# Substitutions in a minibinder against a MarR family regulator

The target is a DNA-binding transcriptional regulator of the MarR family, from Bacillota: MNFDRVAILVKKAALEADKVQAPILQSYDLTVAQYKFLKKLYYSPKDSVRVMDLENTFSMTHSTAIDILQVLEKKGYTTRIVNPKDARSKIVSLTDKAYAEQKELEALGEEMEIAVTKNLTEKEKEQLILLLKKLIGE

The starting design is an 82-residue minibinder: SRVDVSKMSRRERRLFRRLLRAGRRLARLQAILERLSARAGSSSSETIARYQQRYSDAIDRFWDIADELDDDAIERALDLIF

Here is the predicted structure of the unmutated complex.
Amino acid sequence: MNFDRVAILVKKAALEADKVQAPILQSYDLTVAQYKFLKKLYYSPKDSVRVMDLENTFSMTHSTAIDILQVLEKKGYTTRIVNPKDARSKIVSLTDKAYAEQKELEALGEEMEIAVTKNLTEKEKEQLILLLKKLIGE
Amino acid sequence: SRVDVSKMSRRERRLFRRLLRAGRRLARLQAILERLSARAGSSSSETIARYQQRYSDAIDRFWDIADELDDDAIERALDLIF
Repeated sequence: MNFDRVAILVKKAALEADKVQAPILQSYDLTVAQYKFLKKLYYSPKDSVRVMDLENTFSMTHSTAIDILQVLEKKGYTTRIVNPKDARSKIVSLTDKAYAEQKELEALGEEMEIAVTKNLTEKEKEQLILLLKKLIGE
Repeated sequence: SRVDVSKMSRRERRLFRRLLRAGRRLARLQAILERLSARAGSSSSETIARYQQRYSDAIDRFWDIADELDDDAIERALDLIF
């Protein structure tokens, strides 16, 4: 096979990354969407993330975000509390369980990155990141 | 430039139709996985694992067919599906 266009290779690489990441996440009983919500919450100031912030960040409907949050709540990772500054919105909070497992979930993210980039040297990975940022206008 | 299907050989048209069918299956499996991951309650991890394997297989099948077509046909299929 000889795919010579950046547009084709970017789409193929994204699909190949999905193949690699999904079984790693599944071994931790997480989907990609669930992992992304947790990651956003870990790297945001405590009690600063509203349900609408997750909707906007991940370009999803309110009902889809609620469905994901209901699963994360059942797994004991998140709760929702009333926003004292705006009663129309709810704040998503991490539980003590989520904070206790944070290092494990961060290591999971590193494991996925290593798996996605396994054929690259560290220097090639750094160069690819720079080129991809240029490609997307960052 | 757009691929002109009328200029494809009979073999190329058959492969292109197969590529589109494989791509639509891939897109449907992606949507199913999104819905399964967003459902409240007890969607079993075995069900999710089964659909993840089907998704992985669908990705491989799409690119195996794509390998027999030129880049213009591949880009056309990607634009029509995604």

All structures and outcomes here are computed predictions, and none has been measured in an experiment.

## The site

The target's N-terminal residues lead into a helix bearing nonpolar I8 and L15 among charged K11, K12, E16, D18 and K19. The binder's second and third helices lie against this stretch, reaching target F3 and R5 at one end and A22 at the other. Its first helix meets another patch, around target T31, Q34 and I68.

Each candidate is compared with the baseline, the best design so far, which is initially the starting design.

## Candidate 1: I48M+D60L

Binder I48 has no consistent target contact. D60 forms a salt bridge with target K19 while sitting near the like-charged target E16.

Predicted affinity is much lower, and the complex cannot be modelled reliably. Leucine would relieve the repulsion but forfeit the salt bridge, perhaps a poor trade, although I48M could also contribute.

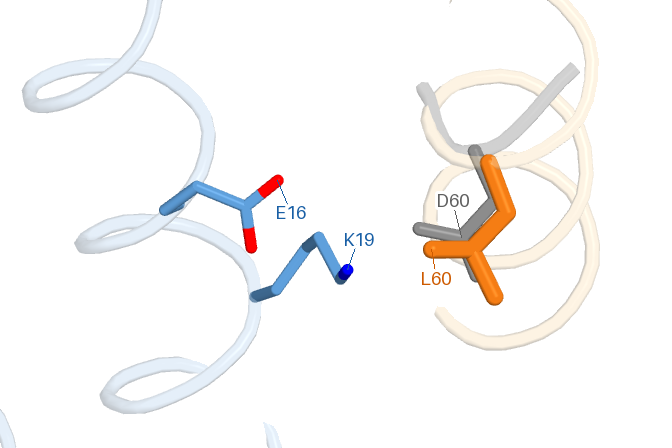
D60L, overlaid on the earlier pose near target E16 and K19, with the old side chain gray, the new one orange and target residues blue. In every panel, a dashed line is a polar contact in that particular model; the text goes by what most predictions agree on, which may be fewer bonds.

## Candidate 2: A40L+L78H

Binder A40, in a loop, grazes target D67, Q70 and V71. L78 rests against target I8 and K11.

The pair is predicted to be strongly deleterious. No trustworthy pose emerges, so any explanation is tentative: polar histidine may be a poor partner for target I8.

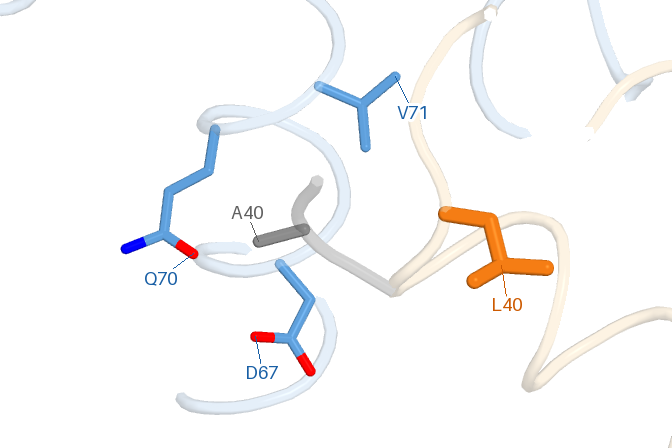
A40L, overlaid on the earlier pose near target D67, Q70 and V71.

## Candidate 3: L26I+I59P+W63F

Binder L26 brushes target L15, I59 lies against target L15 and K19, and W63 spans target F3, I8, K12 and L15.

Predicted affinity is lower. I26 behaves as before, but P59 loses target K19, F63 loses target I8, and binder D71 loses its hydrogen bond to the target D4 backbone. Smaller side chains probably cover this surface less well, and proline may disturb the second helix.

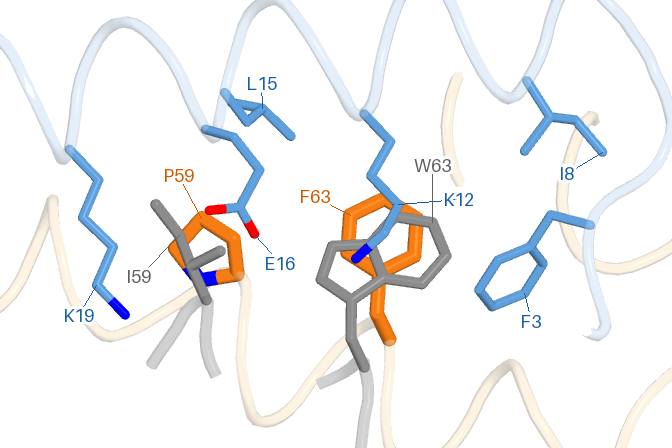
W63F and I59P with target F3, I8, K12, L15, E16 and K19.

## Candidate 4: R13Q+S45P+R76E

Binder R13 and R76 make no lasting target contact, and S45 only skims target Q26.

This combination is predicted to be neutral, so the baseline stays. Q13 and E76 remain off the interface, while the P45 backbone hydrogen-bonds to target Q26. Proline is often tolerated near the start of a helix, which may apply here.

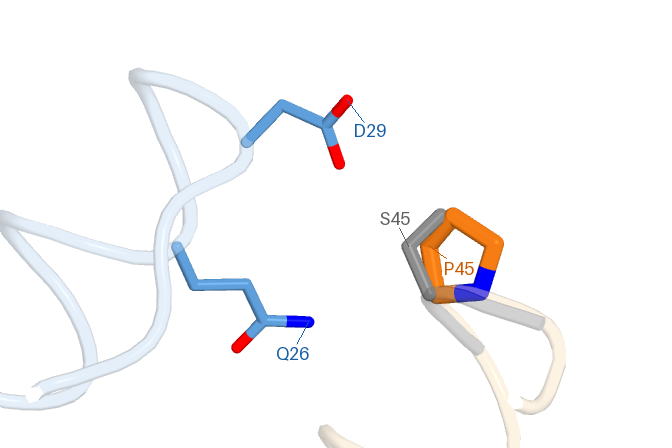
S45P with target Q26 and D29.

## Candidate 5: I32V+A40P

Binder I32 lies outside the interface, and A40 lightly touches target D67, Q70 and V71.

Predicted affinity is essentially unchanged, and neither substitution is kept. P40 settles against target V71 and binder S37 gains a hydrogen bond to target T31, but binder Y55 loses its packing against target D18. These shifts may cancel.

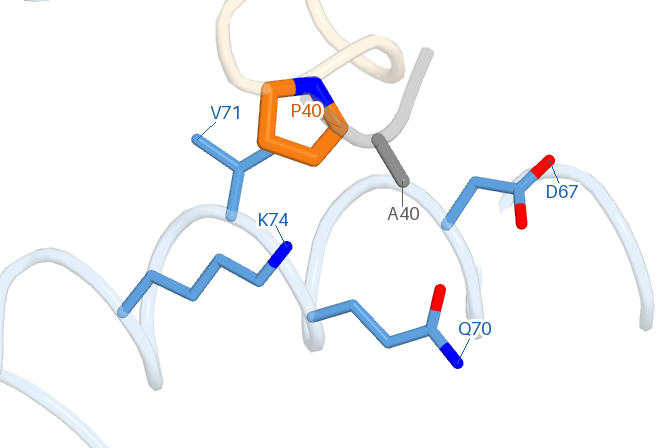
A40P with target D67, Q70, V71 and K74.

## Candidate 6: I59T+D72P

Binder I59 contacts target L15 and K19, and D72 forms a salt bridge with target R5.

The result is a much lower predicted affinity. T59 keeps target K19 but loses L15, and P72 hardly reaches target R5. Binder Y55 gains contact with target K19, which seemingly cannot offset losing both a hydrophobic contact and a charge pair.

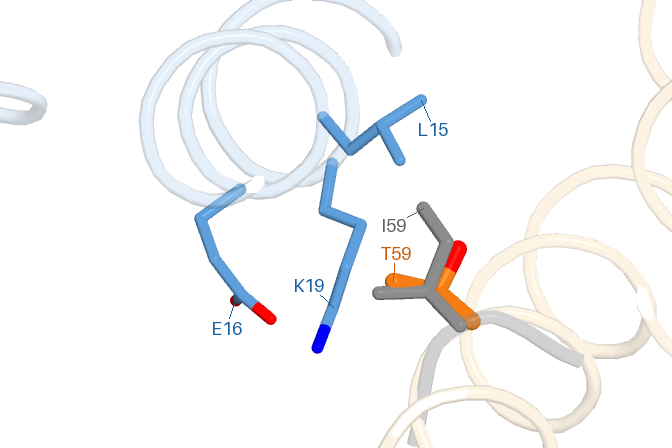
I59T with target L15, E16 and K19.

## Candidate 7: E34L+Q52N+D71E

Binder E34 has no regular partner, and Q52 rests on target A22. D71 contacts target R5 and I8 and hydrogen-bonds to the target D4 backbone.

The trio is predicted to be beneficial and becomes the baseline. L34 meets target T64, and N52 retains target A22. E71 keeps the old contacts and adds contact with target F3, a hydrogen bond to the target R5 backbone and a salt bridge with its side chain. Binder S37 gains a hydrogen bond to target T31, while binder A66 loosens from target F3. Glutamate's extra reach and leucine's new packing are both plausible contributors.

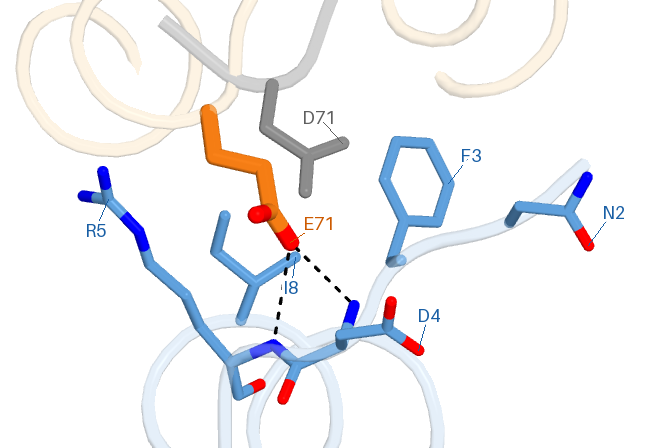
D71E with target N2, F3, D4, R5 and I8.

## Candidate 8: R35K+I59L+E75Y

Binder R35 does not engage the target, and I59 sits on target L15 and K19. E75 touches target I8 and pairs with target R5.

Predicted affinity is lower. L59 adds contact with target E16, while Y75 lies against target A7 and I8 without the salt bridge. Binder I81 and F82 gain contacts, but binder Y55 loses target D18 and binder W63 loses target L15. The added packing apparently does not replace what is lost.

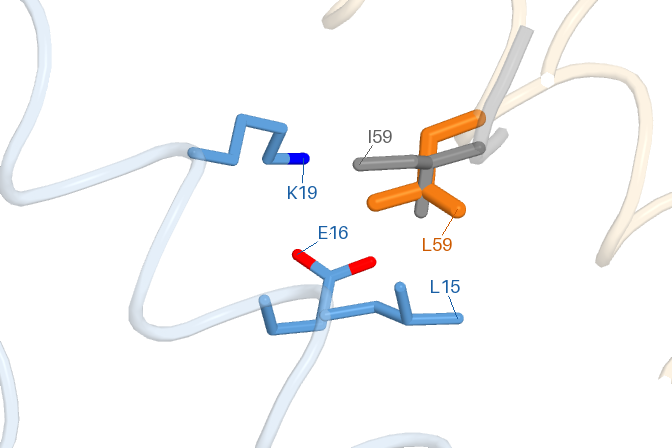
I59L with target L15, E16 and K19.

## Candidate 9: A66Y+I74N

Binder A66 now only brushes target F3, while I74 nestles against target F3 and I8.

Together these are predicted to be highly deleterious. Y66 reaches target I8, but N74 merely grazes target M1 and N2. Binder W63 loses target F3, and binder E71 loses both hydrogen bonds to the target backbone. Added bulk and a polar group probably disrupt the fit around the target's N-terminus.

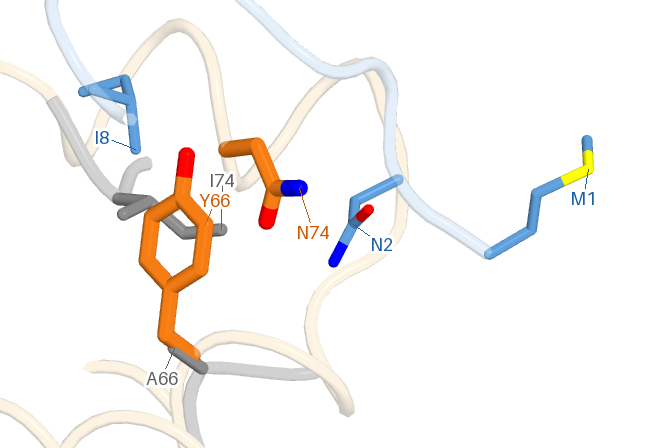
I74N and A66Y with target M1, N2 and I8, the old binder overlaid on the new pose.

## Candidate 10: L34Y+R35K+N52D

Binder L34 contacts target T64, R35 has no stable partner, and N52 lies on target A22.

Predicted affinity is far lower. Y34 meets target M60 instead of T64, K35 stays unengaged, and D52 only skims target A22 and Q26. Tyrosine may be too large, or a charge unwelcome beside target A22, though these modest contact changes hardly explain so large a drop.

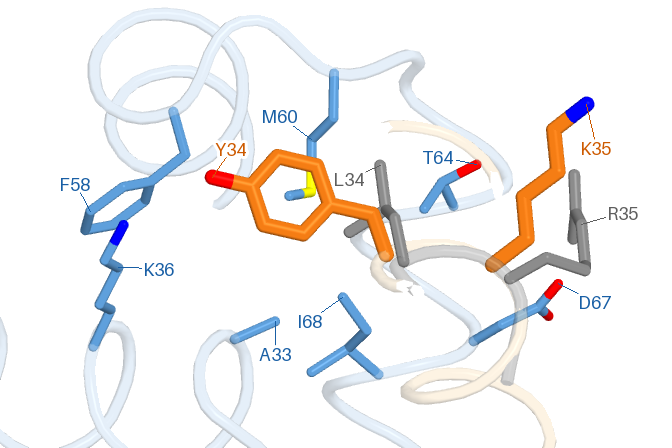
L34Y and R35K with target A33, K36, F58, M60, T64, D67 and I68.

## Candidate 11: A38L+S45N

In this baseline, binder A38 rests against target D67. S45 hydrogen-bonds to target Q26 through both backbone and side chain.

These substitutions are predicted to be deleterious. L38 spreads across target T64, D67 and I68, but N45 keeps only the backbone bond, and binder S37 loses its hydrogen bond to target T31. Leucine may nudge the first helix out of place, despite its broader contact.

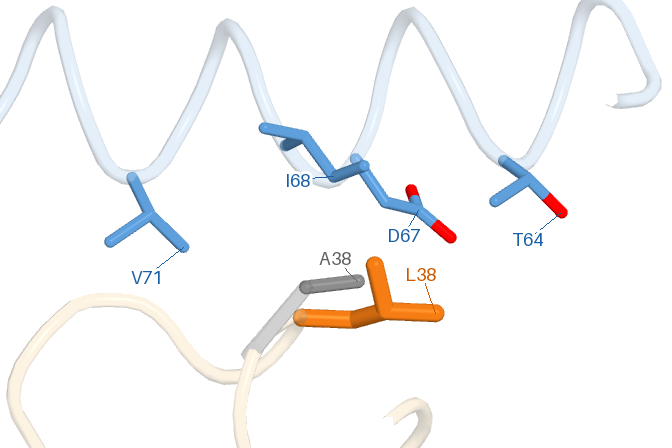
A38L with target T64, D67, I68 and V71.

## Candidate 12: L34R+E75A

Binder L34 lies against target T64, and E75 touches target I8 and forms a salt bridge with target R5.

Here predicted affinity is lower. R34 finds no consistent partner, and A75 scarcely reaches target R5 or I8. Both positions give up contacts, so either could be responsible.

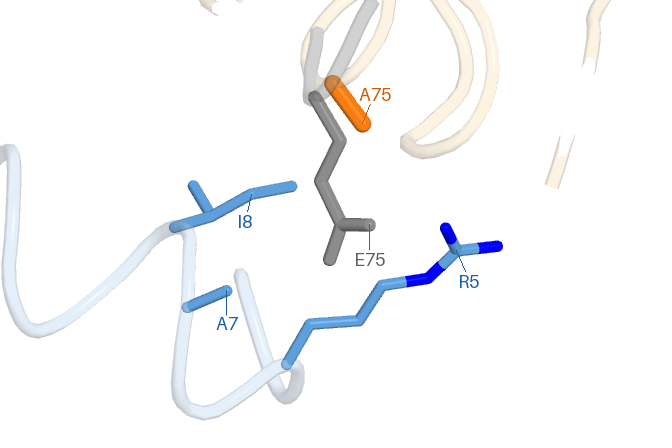
E75A with target R5, A7 and I8.

## Candidate 13: R39Q+Y55K

Binder R39 grazes target V71. Y55 lies against target D18 and hydrogen-bonds to it.

Predicted affinity is higher, and both substitutions enter the baseline. Q39 remains peripheral, whereas K55 forms a salt bridge with target D18. Binder L78 gains target I8 and binder F82 gains target K11 and A14, although binder E71 loses its hydrogen bond to the target R5 backbone. The charge pair and closer C-terminal packing are likely reasons, but neither substitution is tested alone.

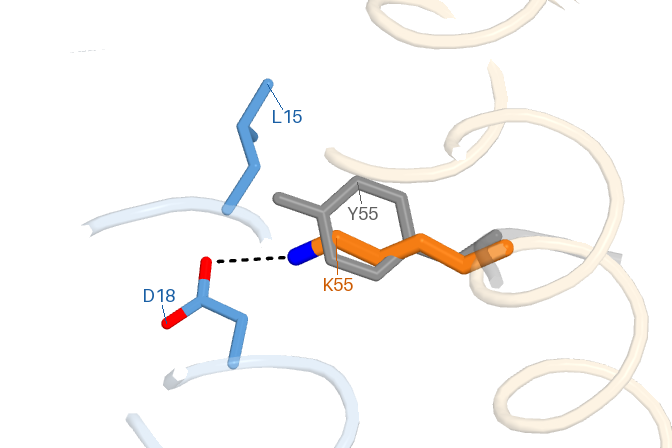
Y55K with target L15 and D18.

## Candidate 14: A38V+I59N+D67G

Binder A38 touches target D67, and I59 contacts target L15 and K19. The binder's own D67 rests on target M1 and hydrogen-bonds to its backbone.

The set is predicted to be severely deleterious. V38 adds target I68, N59 trades its packing for a hydrogen bond to target E16, and G67 loses the bond to target M1. Binder S37 also loses its hydrogen bond to target T31. Uncovering target L15 is probably costly, and glycine may destabilize the helix.

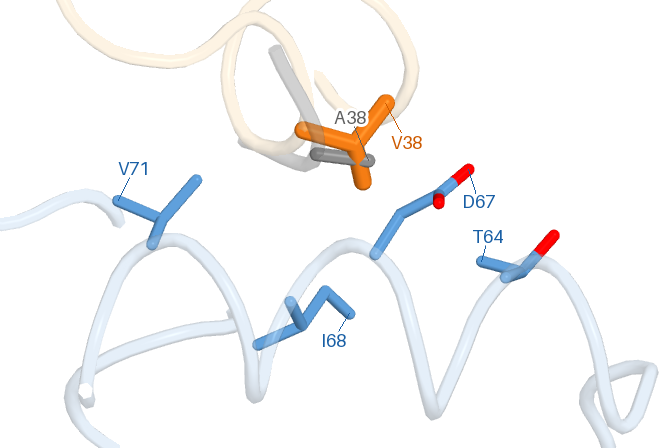
A38V with target T64, D67, I68 and V71.

## Candidate 15: A38E+Q39G+E75A

Binder A38 contacts target D67, Q39 brushes target V71, and E75 engages target R5 and I8.

This candidate has a lower predicted affinity. E38 hydrogen-bonds to target T64 but brings negative charge close to target D67, and G39 stays marginal. A75 gives up the salt bridge, and binder F82 loses target A14 and L15. Repulsion and the missing charge pair could both contribute.

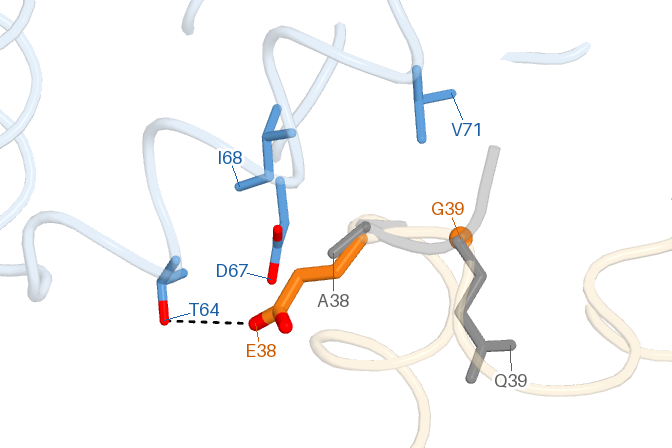
A38E and Q39G with target T64, D67, I68 and V71.

## Candidate 16: N52H+L78E

Binder N52 sits on target A22, and L78 lies against target I8 and K11.

A large drop in affinity is predicted. H52 retains target A22, while E78 forms a salt bridge with target K11 but loses I8. Binder F82 loses target K11 and A14. Together with L78H, this suggests that position 78 needs nonpolar packing more than a charge pair.

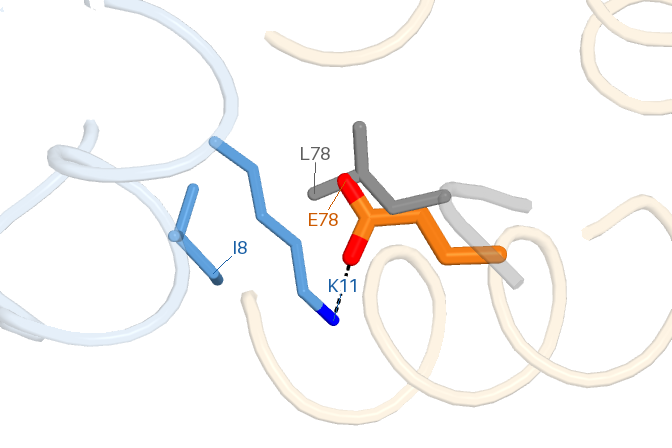
L78E with target I8 and K11.

## Candidate 17: S37G+S45P

Binder S37 touches and hydrogen-bonds to target T31, and its backbone bonds to target Q34. The S45 backbone bonds to target Q26.

The pair is predicted to be deleterious. Both backbone bonds survive, but G37 loses target T31, and binder F82 loses target K11 and A14. Since S45P appeared in a neutral candidate on an earlier baseline, removing the S37 side chain is the likelier cause.

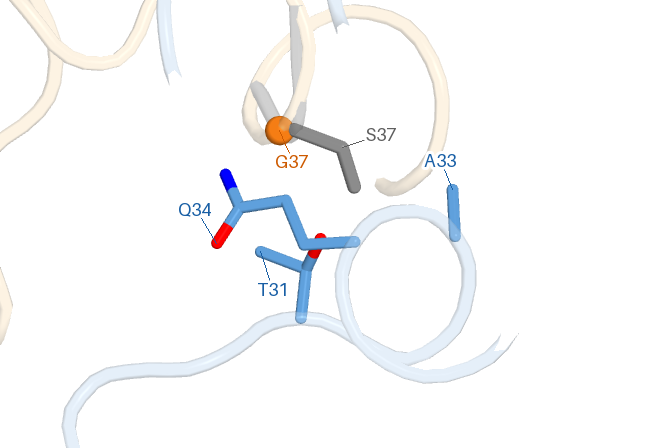
S37G with target T31, A33 and Q34.

## The final design: E34L+R39Q+Q52N+Y55K+D71E

Candidate 13 is the best overall, with a confidently modelled interface and much higher predicted affinity than the starting design.

Its sequence is: SRVDVSKMSRRERRLFRRLLRAGRRLARLQAILLRLSAQAGSSSSETIARYNQRKSDAIDRFWDIADELDEDAIERALDLIF

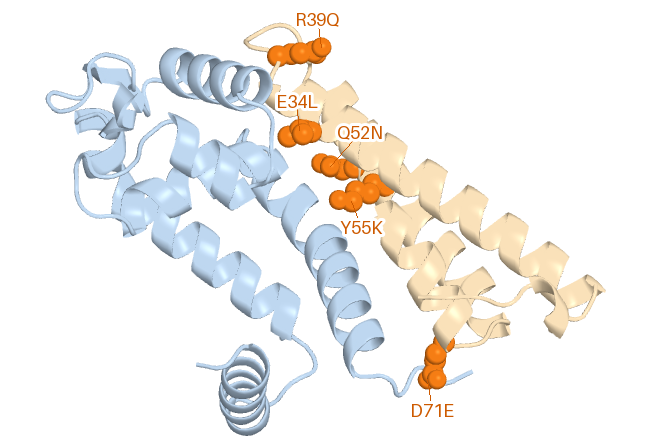
The final complex, target pale blue and binder pale orange, with side chains that differ from the start as orange spheres.

## What this target wants from a binder

Because substitutions always come in groups, each positional preference is an inference. The predictions favor hydrophobic cover over target F3, I8 and L15, supplied by binder I59, W63, I74 and L78 and extended by F82. Position 59 appears particular, since every candidate replacing its isoleucine has lower predicted affinity, even with leucine.

Around this core, they favor complementary charges: binder E71, D72 and E75 facing target R5, binder K55 facing target D18, and binder D60 facing target K19. Binder D67 and E71 also hydrogen-bond to the target's N-terminal backbone, and neutral N52 suits target A22.

At the other patch, they favor binder leucine at 34 against target T64, serine at 37 bonding to target T31, and a small alanine at 38.

They argue against polar replacements in the hydrophobic core, even those offering a new hydrogen bond or salt bridge. They also discourage bulk at binder positions 38 and 66, negative charge beside target D67, and removing the acidic partners of target R5.